Researcher: The target is a DNA-binding phage zinc finger domain-containing protein from Streptomyces.

Target sequence: MREFTNHKAQLTLGVLRAFHLETLNFSGRHPEATLTDFERHLRHRVDALEADLEAKESAAEAAVFTKPLSGPLADPERQRAFKHQESQHPSGTEREAWWQRRAAVLDEIKKQGLAEAQEWECRACGAQVGVACHTAGGRPRKEAHFLRATDAELPYLRAYGLR

Starting minibinder sequence: ETEREREEYVRDEIENIKDLIRDVAAQPDLSKGQKRFARRKLLFILRIAKLFGPGSPEVERLERRVRSFVRRL

Folding the sequences together gives this model.
Amino acid sequence: MREFTNHKAQLTLGVLRAFHLETLNFSGRHPEATLTDFERHLRHRVDALEADLEAKESAAEAAVFTKPLSGPLADPERQRAFKHQESQHPSGTEREAWWQRRAAVLDEIKKQGLAEAQEWECRACGAQVGVACHTAGGRPRKEAHFLRATDAELPYLRAYGLR
Amino acid sequence: ETEREREEYVRDEIENIKDLIRDVAAQPDLSKGQKRFARRKLLFILRIAKLFGPGSPEVERLERRVRSFVRRL
């Protein structure tokens, strides 16, 4: 608690400098403003910053398929085939063949993810190794429960930039 | 036949999204990384559903639900 790192001190200094500049700029533009007026200004600035950070995270989420894969699913040929088929816009009979090839690629990715998840027991429904998850109503699920998938899919999550 | 197969595929993806929302909503202590994963996985499956079911009213309703849930998460 009594020790500071150089990085922590630099971060704190940066925050204090930014706040000081915000105060000076506001006071200069509104010399008659009260502390309540300044608090309202800061709240608007915080809200704007939070919105900007959320927009940046949304942009990163939208780019999930352009990031290189890593781990067991980092097959460059499979990744290129998926991106290539996604960019195609065939017509007529070619469109049908395109749908079938694309579905096969997606099905293979899902099979690998499911197989990795099934190497673990499911913490949510109790399904044993190699056994599919089920809903509370007993219906077999086509996808593993979220926690089972998260326990198994660390390399897969990194491949999609999701961790 | 092919249109029927596409419709079934879209229906399966819609059910997968609903299951995932329930799974995630049931977990009160997700880490920041788990929340980020859930958001990105939901949006990925939504992208697939929209790709195979363009213009489907059910997919459009699901998109609003997914985006609302992701925003709250």
């Amino acid at each position: 608690m009594r020790e500071f790192t150089n990085h922590k001190a630099q971060l704190t200094l940066g925050v204090l400098r930014a706040f000081h500049l915000e105060t000076l700029n506001f006071s200069g533009r509104h010399p008659e403003a009260t502390l309540t007026d300044f608090e309202r200004h800061l709240r608007h600035r915080v809200d704007a910053l939070e919105a900007d950070l959320e927009a940046k995270e949304s942009a990163a989420e939208a780019a999930v398929f352009t990031k290189p894969l890593s781990g067991p699913l980092a097959d460059p040929e499979r990744q290129r085939a998926f991106k290539h088929q996604e960019s195609q816009h065939p017509s007529g009979t070619e469109r049908e063949a395109w749908w079938q090839r694309r579905a096969a690629v997606l099905d293979e990715i899902k099979k690998q993810g499911l197989a990795e998840a099934q190497e673990w027991e499911c913490r949510a429904c109790g399904a044993q190794v190699g056994v599919a998850c089920h809903t509370a109503g007993g219906r077999p699920r086509k996808e593993a429960h979220f926690l089972r998938a998260t326990d198994a899919e660390l390399p897969y999550l990194r491949a999609y930039g999701l961790r | 036949e092919t249109e029927r197969e596409r419709e079934e595929y879209v229906r399966d993806e819609i059910e997968n999204i609903k299951d995932l929302i329930r799974d995630v909503a049931a977990q009160p202590d997700l880490s920041k990384g788990q929340k980020r994963f859930a958001r990105r996985k939901l949006l990925f499956i939504l992208r697939i559903a929209k790709l195979f079911g363009p213009g489907s009213p059910e997919v459009e309703r699901l998109e609003r639900r997914v985006r609302s849930f992701v925003r709250r998460l």

Modeller: All structures and outcomes here are computed predictions, with no experimental measurement behind them.

Researcher: What does K32R do to the binder?

Modeller: Lys32 has no steady contact with the target. The mutant is about level by the score, so the starting design remains the reference. Arg32 forms a salt bridge with target Glu57, but that pairing seems to add little.

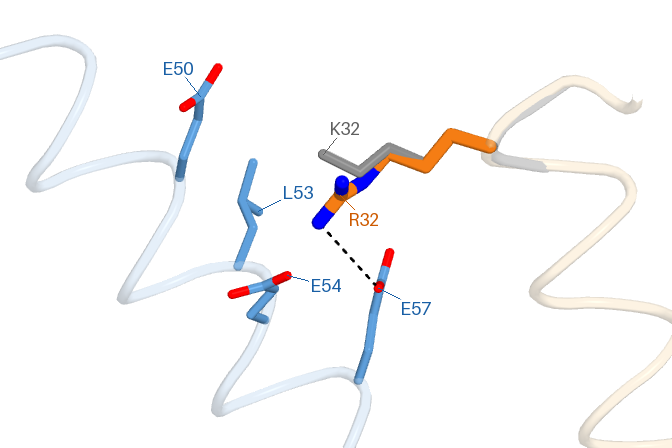
K32R near target Glu54 and Glu57, with the old side chain gray, the new one orange and target residues blue. Throughout, dashed lines are the polar contacts of just the one model drawn; some don't hold up in repeat predictions, and the text doesn't count them.

Researcher: And R47A?

Modeller: Arg47 rests against target Phe65 and pairs with target Glu86. Predicted stability is essentially unchanged, and the reference stays. Ala47 makes no lasting contact and the binder shifts, so the arginine's interactions appear dispensable here.

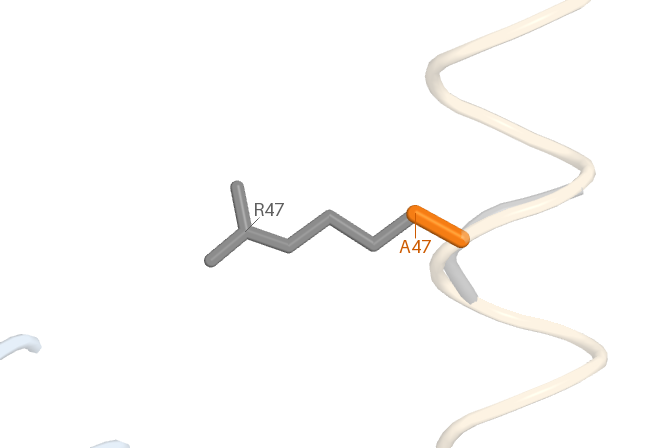
R47A, with no target residue close enough to show.

Researcher: What about E1M, at the binder's N-terminus?

Modeller: Glu1 has no regular partner on the target. The change is predicted to stabilize the complex, and this mutant becomes the reference. Met1 lies against target Trp99, Gln100 and Ala103, and its backbone hydrogen-bonds to that of target Glu96. A long nonpolar side chain probably helps anchor this loose end.

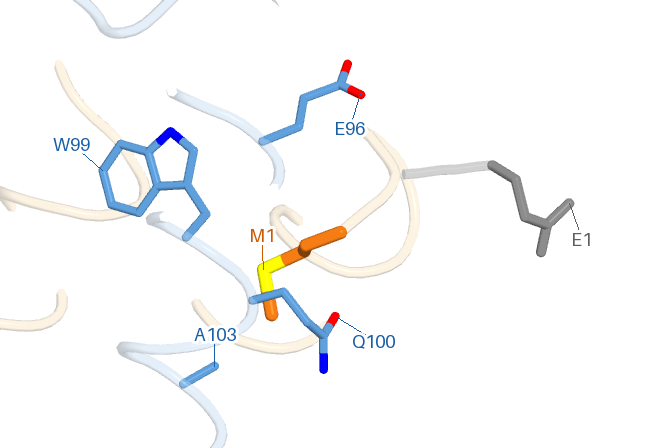
E1M beside target Glu96, Trp99, Gln100 and Ala103.

Researcher: How does G33L+F37L fare, in the second helix?

Modeller: Gly33 makes no steady contact, while Phe37 touches target Phe146, Ala149, Thr150, Tyr156 and Leu157. The mutant is far superior by the score, and both changes join Met1 in the reference. In a shifted pose, Leu33 meets target Glu61 and Leu154, and Leu37 meets target Val64, Phe65 and Leu154. Binder Arg36 also pairs with target Glu61, and binder Arg40 reaches target Phe65. The leucines may seat the helix better, though this comparison cannot divide the credit.

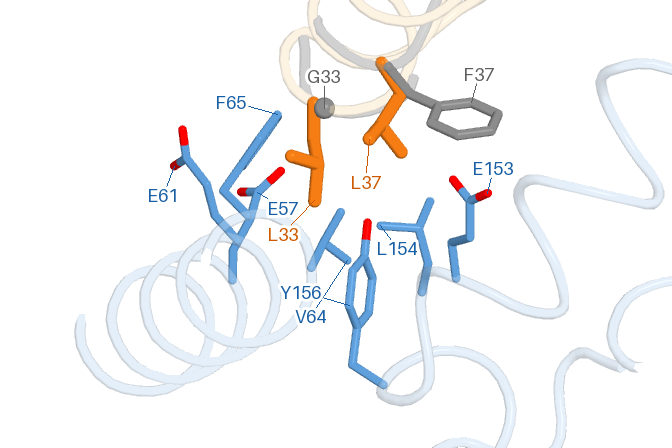
G33L+F37L among target Glu61, Val64, Phe65 and Leu154.

Researcher: What happens with M1D+T2Y?

Modeller: Met1 contacts target Glu96, Trp99, Gln100 and Ala103, while Thr2 only grazes that glutamate. The pair is predicted to destabilize the complex and is not kept. The binder shifts, with Tyr2 leaning on target Glu96 and Asp1 finding no partner. Losing the methionine's packing is a plausible cause, but the tyrosine may contribute.

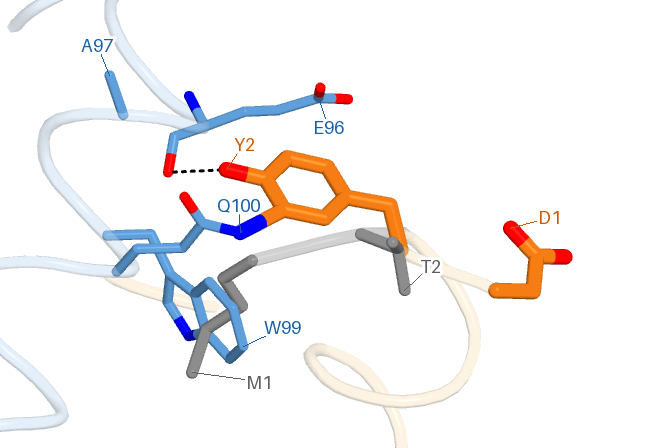
M1D+T2Y near target Glu96, Trp99 and Gln100.

Researcher: And E13D+L37R?

Modeller: Glu13, in the first helix, pairs with target Lys110, and Leu37 touches target Val64, Phe65 and Leu154. By the score, this mutant is far inferior. Asp13 keeps the salt bridge, while Arg37 turns to target Glu57 and Glu153 in an altered pose. The new charge pairs probably cannot replace the nonpolar packing, although neither change is isolated.

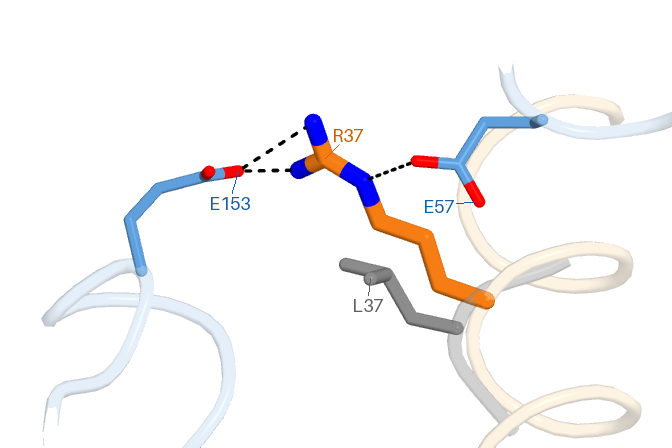
L37R with target Glu57 and Glu153.

Researcher: What does L33F do?

Modeller: Leu33 sits against target Glu61 and Leu154. The change is predicted to destabilize the complex greatly, so leucine stays. Phe33 has no steady contact, and binder Arg36 and Arg40 lose packing as the pose moves. The ring may be too bulky for this spot.

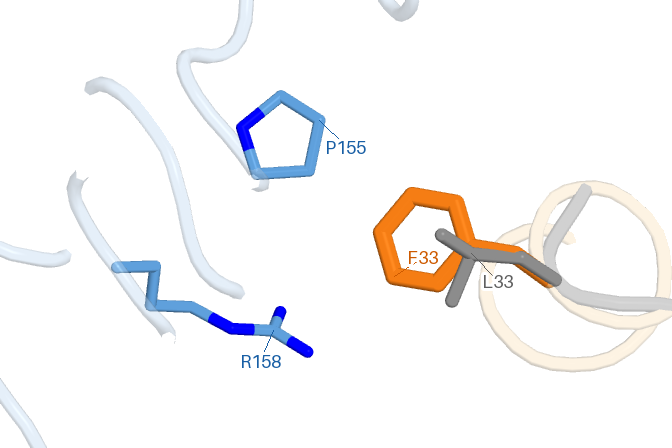
L33F near target Pro155 and Arg158.

Researcher: And F52L, further along that helix?

Modeller: Phe52 nestles among target Trp99, Arg102, Ala103 and Leu106. The mutant is much inferior by the score. It cannot be placed reliably on the target, so its contacts are unknown. Leucine perhaps fills too little of the space the ring occupies.

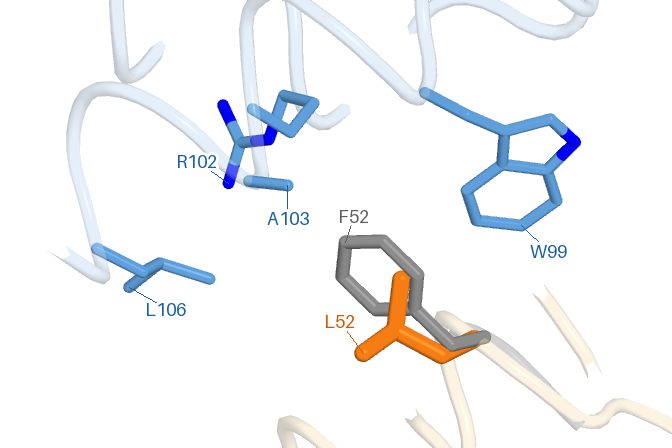
F52L overlaid on the reference pose, beside target Trp99, Arg102, Ala103 and Leu106.

Researcher: How about I48M?

Modeller: Ile48, also in the second helix, touches target Leu106. Methionine is predicted to destabilize the complex. Met48 loses that contact, and binder Tyr9 and Phe52 both lose touch with target Ala103. Nonpolar character alone is apparently not enough here.

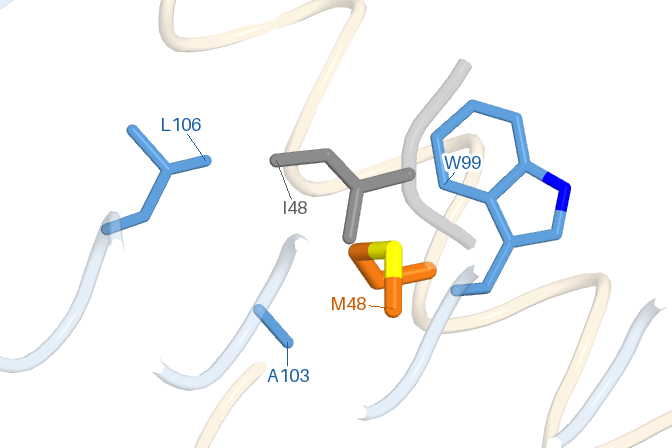
I48M near target Trp99, Ala103 and Leu106.

Researcher: What follows from reversing a charge with K41E?

Modeller: Lys41, in the same helix, lies against target Phe146 and pairs with target Glu153. The score makes this mutant far inferior. Glu41 holds no steady contact and the binder moves, plausibly because an acidic side chain is repelled by the target's nearby glutamates.

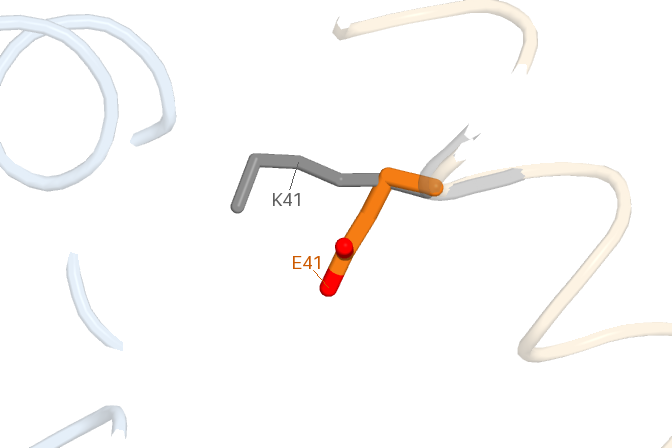
K41E, with no target residue near enough to draw.

Researcher: And D12H, in the first helix?

Modeller: Asp12 forms a salt bridge with target Lys142. The mutant is inferior by the score. His12 still touches that lysine but without the salt bridge, which suggests that the negative charge is what matters.

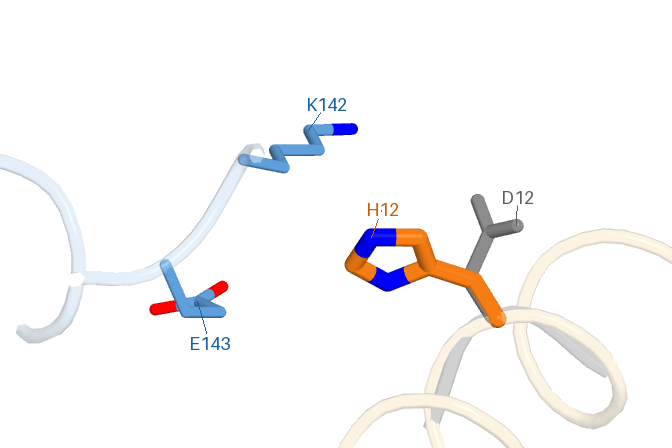
D12H beside target Lys142 and Glu143.

Researcher: What about R36Q+L37I?

Modeller: Arg36 pairs with target Glu61 and touches target Phe65, while Leu37 contacts target Val64, Phe65 and Leu154. Together the changes are predicted to destabilize the complex. In the shifted pose, Gln36 has no partner and Ile37 moves to target Phe146 and Thr150. The lost salt bridge, isoleucine's different branching or both could be responsible.

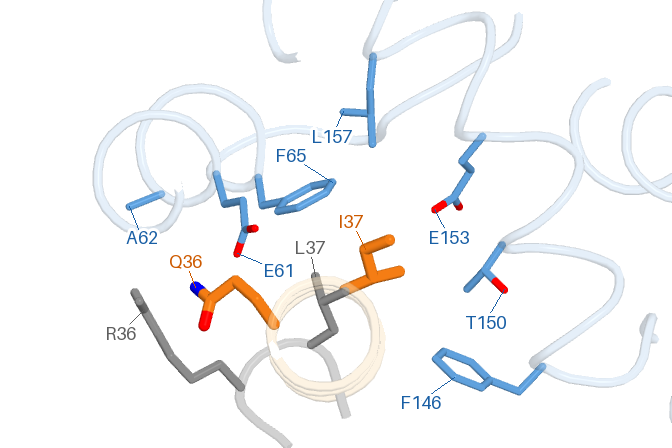
R36Q+L37I with target Glu61, Phe65, Phe146 and Thr150.

Researcher: How does A26Q+F52Y compare?

Modeller: Ala26, in the first helix, makes no steady contact, and Phe52 touches target Trp99, Arg102, Ala103 and Leu106. The mutant is far inferior to the reference by the score. Gln26 stays unengaged, while Tyr52 keeps most of the packing and hydrogen-bonds to the backbone of target Ala103. However, the pose shifts and binder Arg36 loses target Glu61. Accommodating the hydroxyl may be costly, though this pair alone cannot show that.

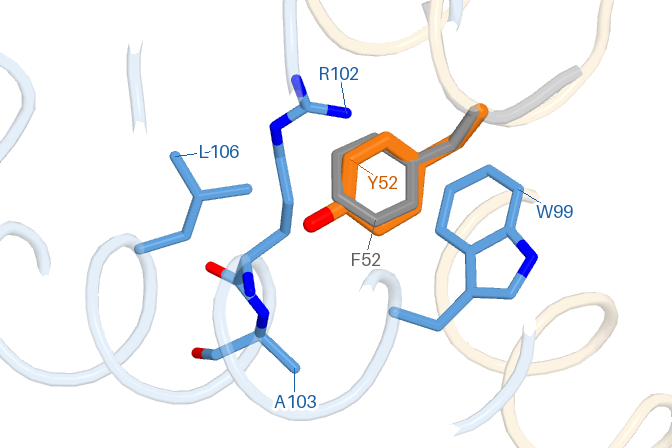
F52Y in the double mutant, among target Trp99, Arg102, Ala103 and Leu106.

Researcher: What if L37F restores the starting residue?

Modeller: Leu37 rests on target Val64, Phe65 and Leu154. The reversal is predicted to destabilize the complex strongly. Phe37 touches target Thr150 instead, and the displaced binder loses its Arg36 and Arg40 contacts with target Glu61 and Phe65. Leucine at 37 thus matters in itself, at least alongside Leu33, probably because its size suits this patch.

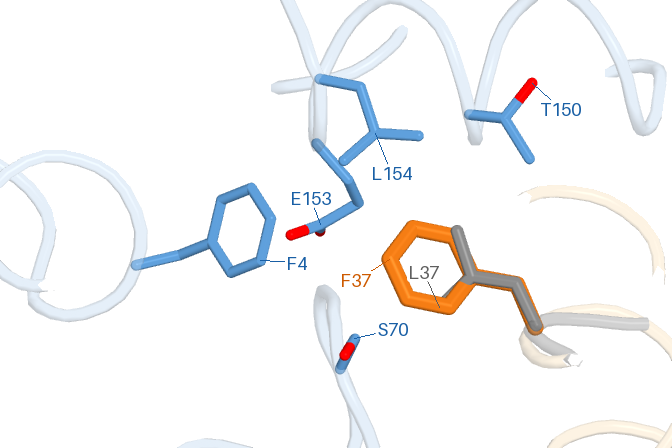
L37F near target Thr150, Glu153 and Leu154.

Researcher: And F52Y by itself?

Modeller: Phe52 again starts among target Trp99, Arg102, Ala103 and Leu106. This mutant is far inferior by the score, even without A26Q. Tyr52 keeps those neighbours except Ala103, but the pose moves and binder Arg40 loses target Phe65. The site seems to tolerate the added hydroxyl poorly.

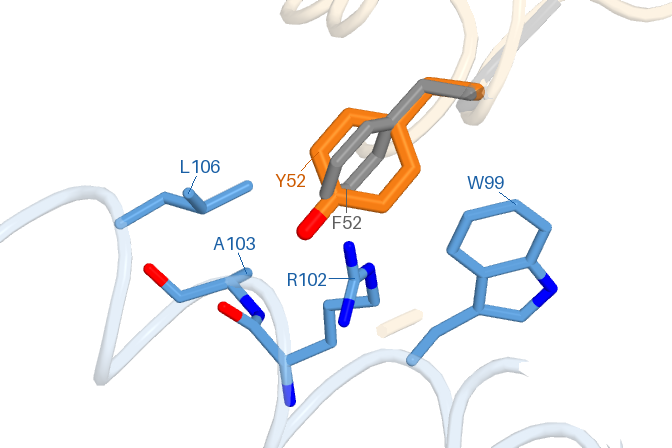
F52Y alone, with target Trp99, Arg102, Ala103 and Leu106.

Researcher: What does M1T do?

Modeller: Met1 lies on target Trp99, Gln100 and Ala103, with a backbone hydrogen bond to target Glu96. A large destabilization is predicted. Thr1 holds none of these contacts and the binder shifts. Like glutamate and aspartate, threonine presumably lacks the nonpolar reach this position needs.

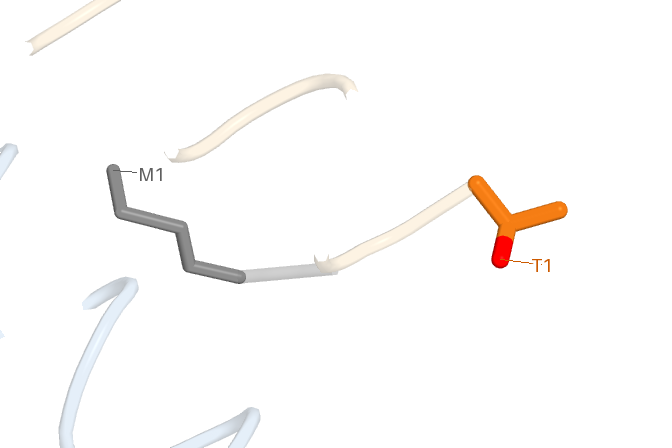
M1T, with no target residue close enough to appear.

Researcher: And D19P?

Modeller: Asp19, within the first helix, touches target Arg141. By the score the mutant is much inferior, and no trustworthy pose emerges. Proline cannot donate a backbone hydrogen bond, so it may disrupt the helix.

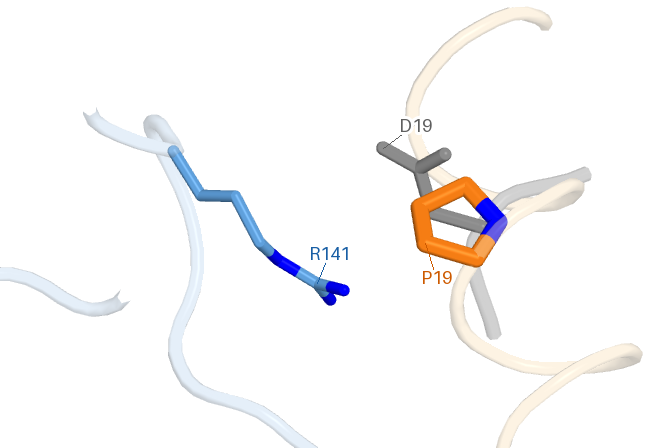
D19P overlaid on the reference pose, beside target Arg141.

Researcher: How about I48E?

Modeller: Ile48 contacts target Leu106. The change is predicted to stabilize the complex and enters the reference. Glu48 keeps that contact and adds a salt bridge to target Arg102, while binder Tyr9 gains packing on target Leu106. Unlike methionine, glutamate supplies both packing and a charge pair, which seemingly outweigh its closeness to the like-charged target Glu86.

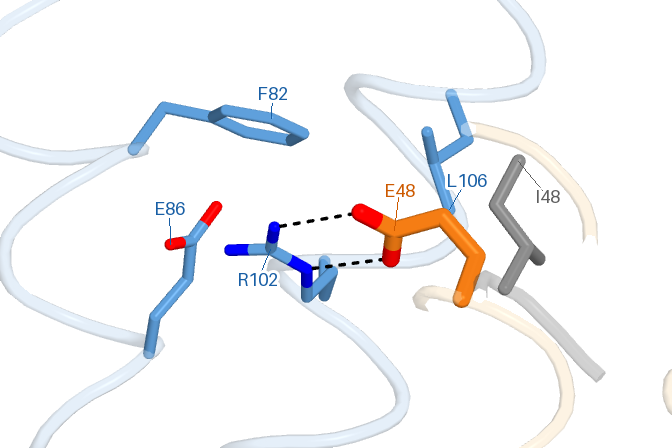
I48E among target Phe82, Glu86, Arg102 and Leu106.

Researcher: What happens with D19W+L37Y?

Modeller: In this reference, Asp19 touches target Arg141, and Leu37 lies against target Leu154 and Leu157. The pair is predicted to destabilize the complex severely and is not kept. The pose is too uncertain to assign contacts. A poor fit for tyrosine would agree with L37F, but the tryptophan could also be at fault.

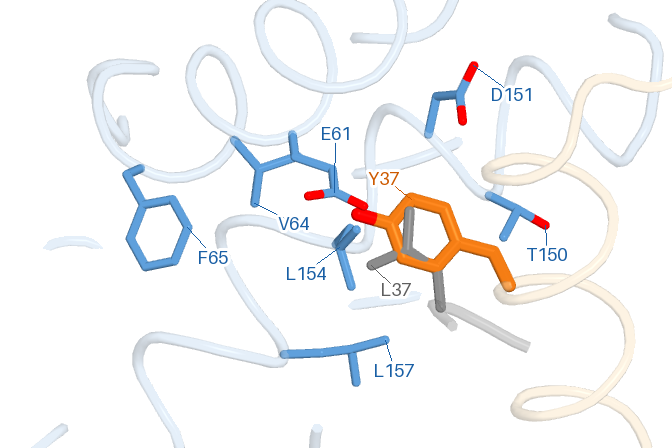
L37Y near target Val64, Phe65, Leu154 and Leu157.

Researcher: Which design ranks highest overall?

Modeller: It carries E1M+G33L+F37L+I48E, is far superior to the start by the score, and has a confidently predicted interface.

Its sequence is: MTEREREEYVRDEIENIKDLIRDVAAQPDLSKLQKRLARRKLLFILREAKLFGPGSPEVERLERRVRSFVRRL

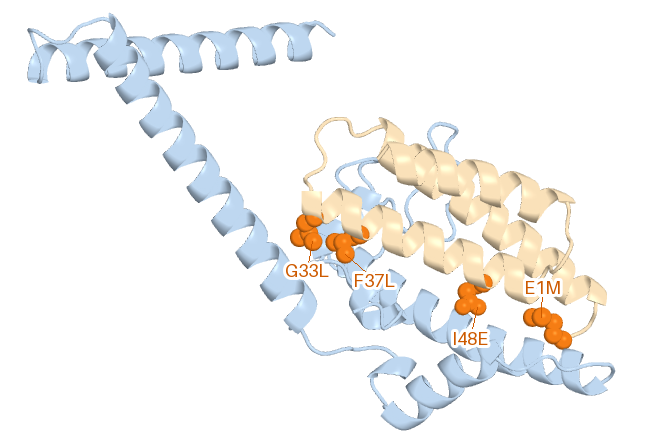
The whole final complex, with the target pale blue, the binder pale orange and side chains that differ from the start as orange spheres.

Researcher: So what does this target want from a binder?

Modeller: The predictions favor closely fitted nonpolar side chains in two regions. Around target Trp99, Ala103 and Leu106, they favor methionine at binder position 1 and phenylalanine at 52, with glutamate at 48 reaching target Arg102. Between target Glu61 and Leu154, they favor leucines at binder positions 33 and 37, in a pose that lets binder Arg36 and Arg40 rest on target Phe65.

Complementary charges are favored too: an acid at binder position 12 for target Lys142, and lysine at 41, which pairs with target Glu143 in the final model. Binder Leu20, Asp23, Val24, Leu30 and Ala38 surround target Phe146, and binder Phe44 packs around target Phe82 and Tyr160, though no mutant tests those positions.

The predictions argue against aromatic rings at binder positions 33 and 37, leucine or tyrosine at 52, short polar residues at 1, methionine at 48, histidine at 12, an acid at 41 and proline at 19. An extra salt bridge alone need not improve predicted binding, and the favored one at 48 comes with the packing preserved.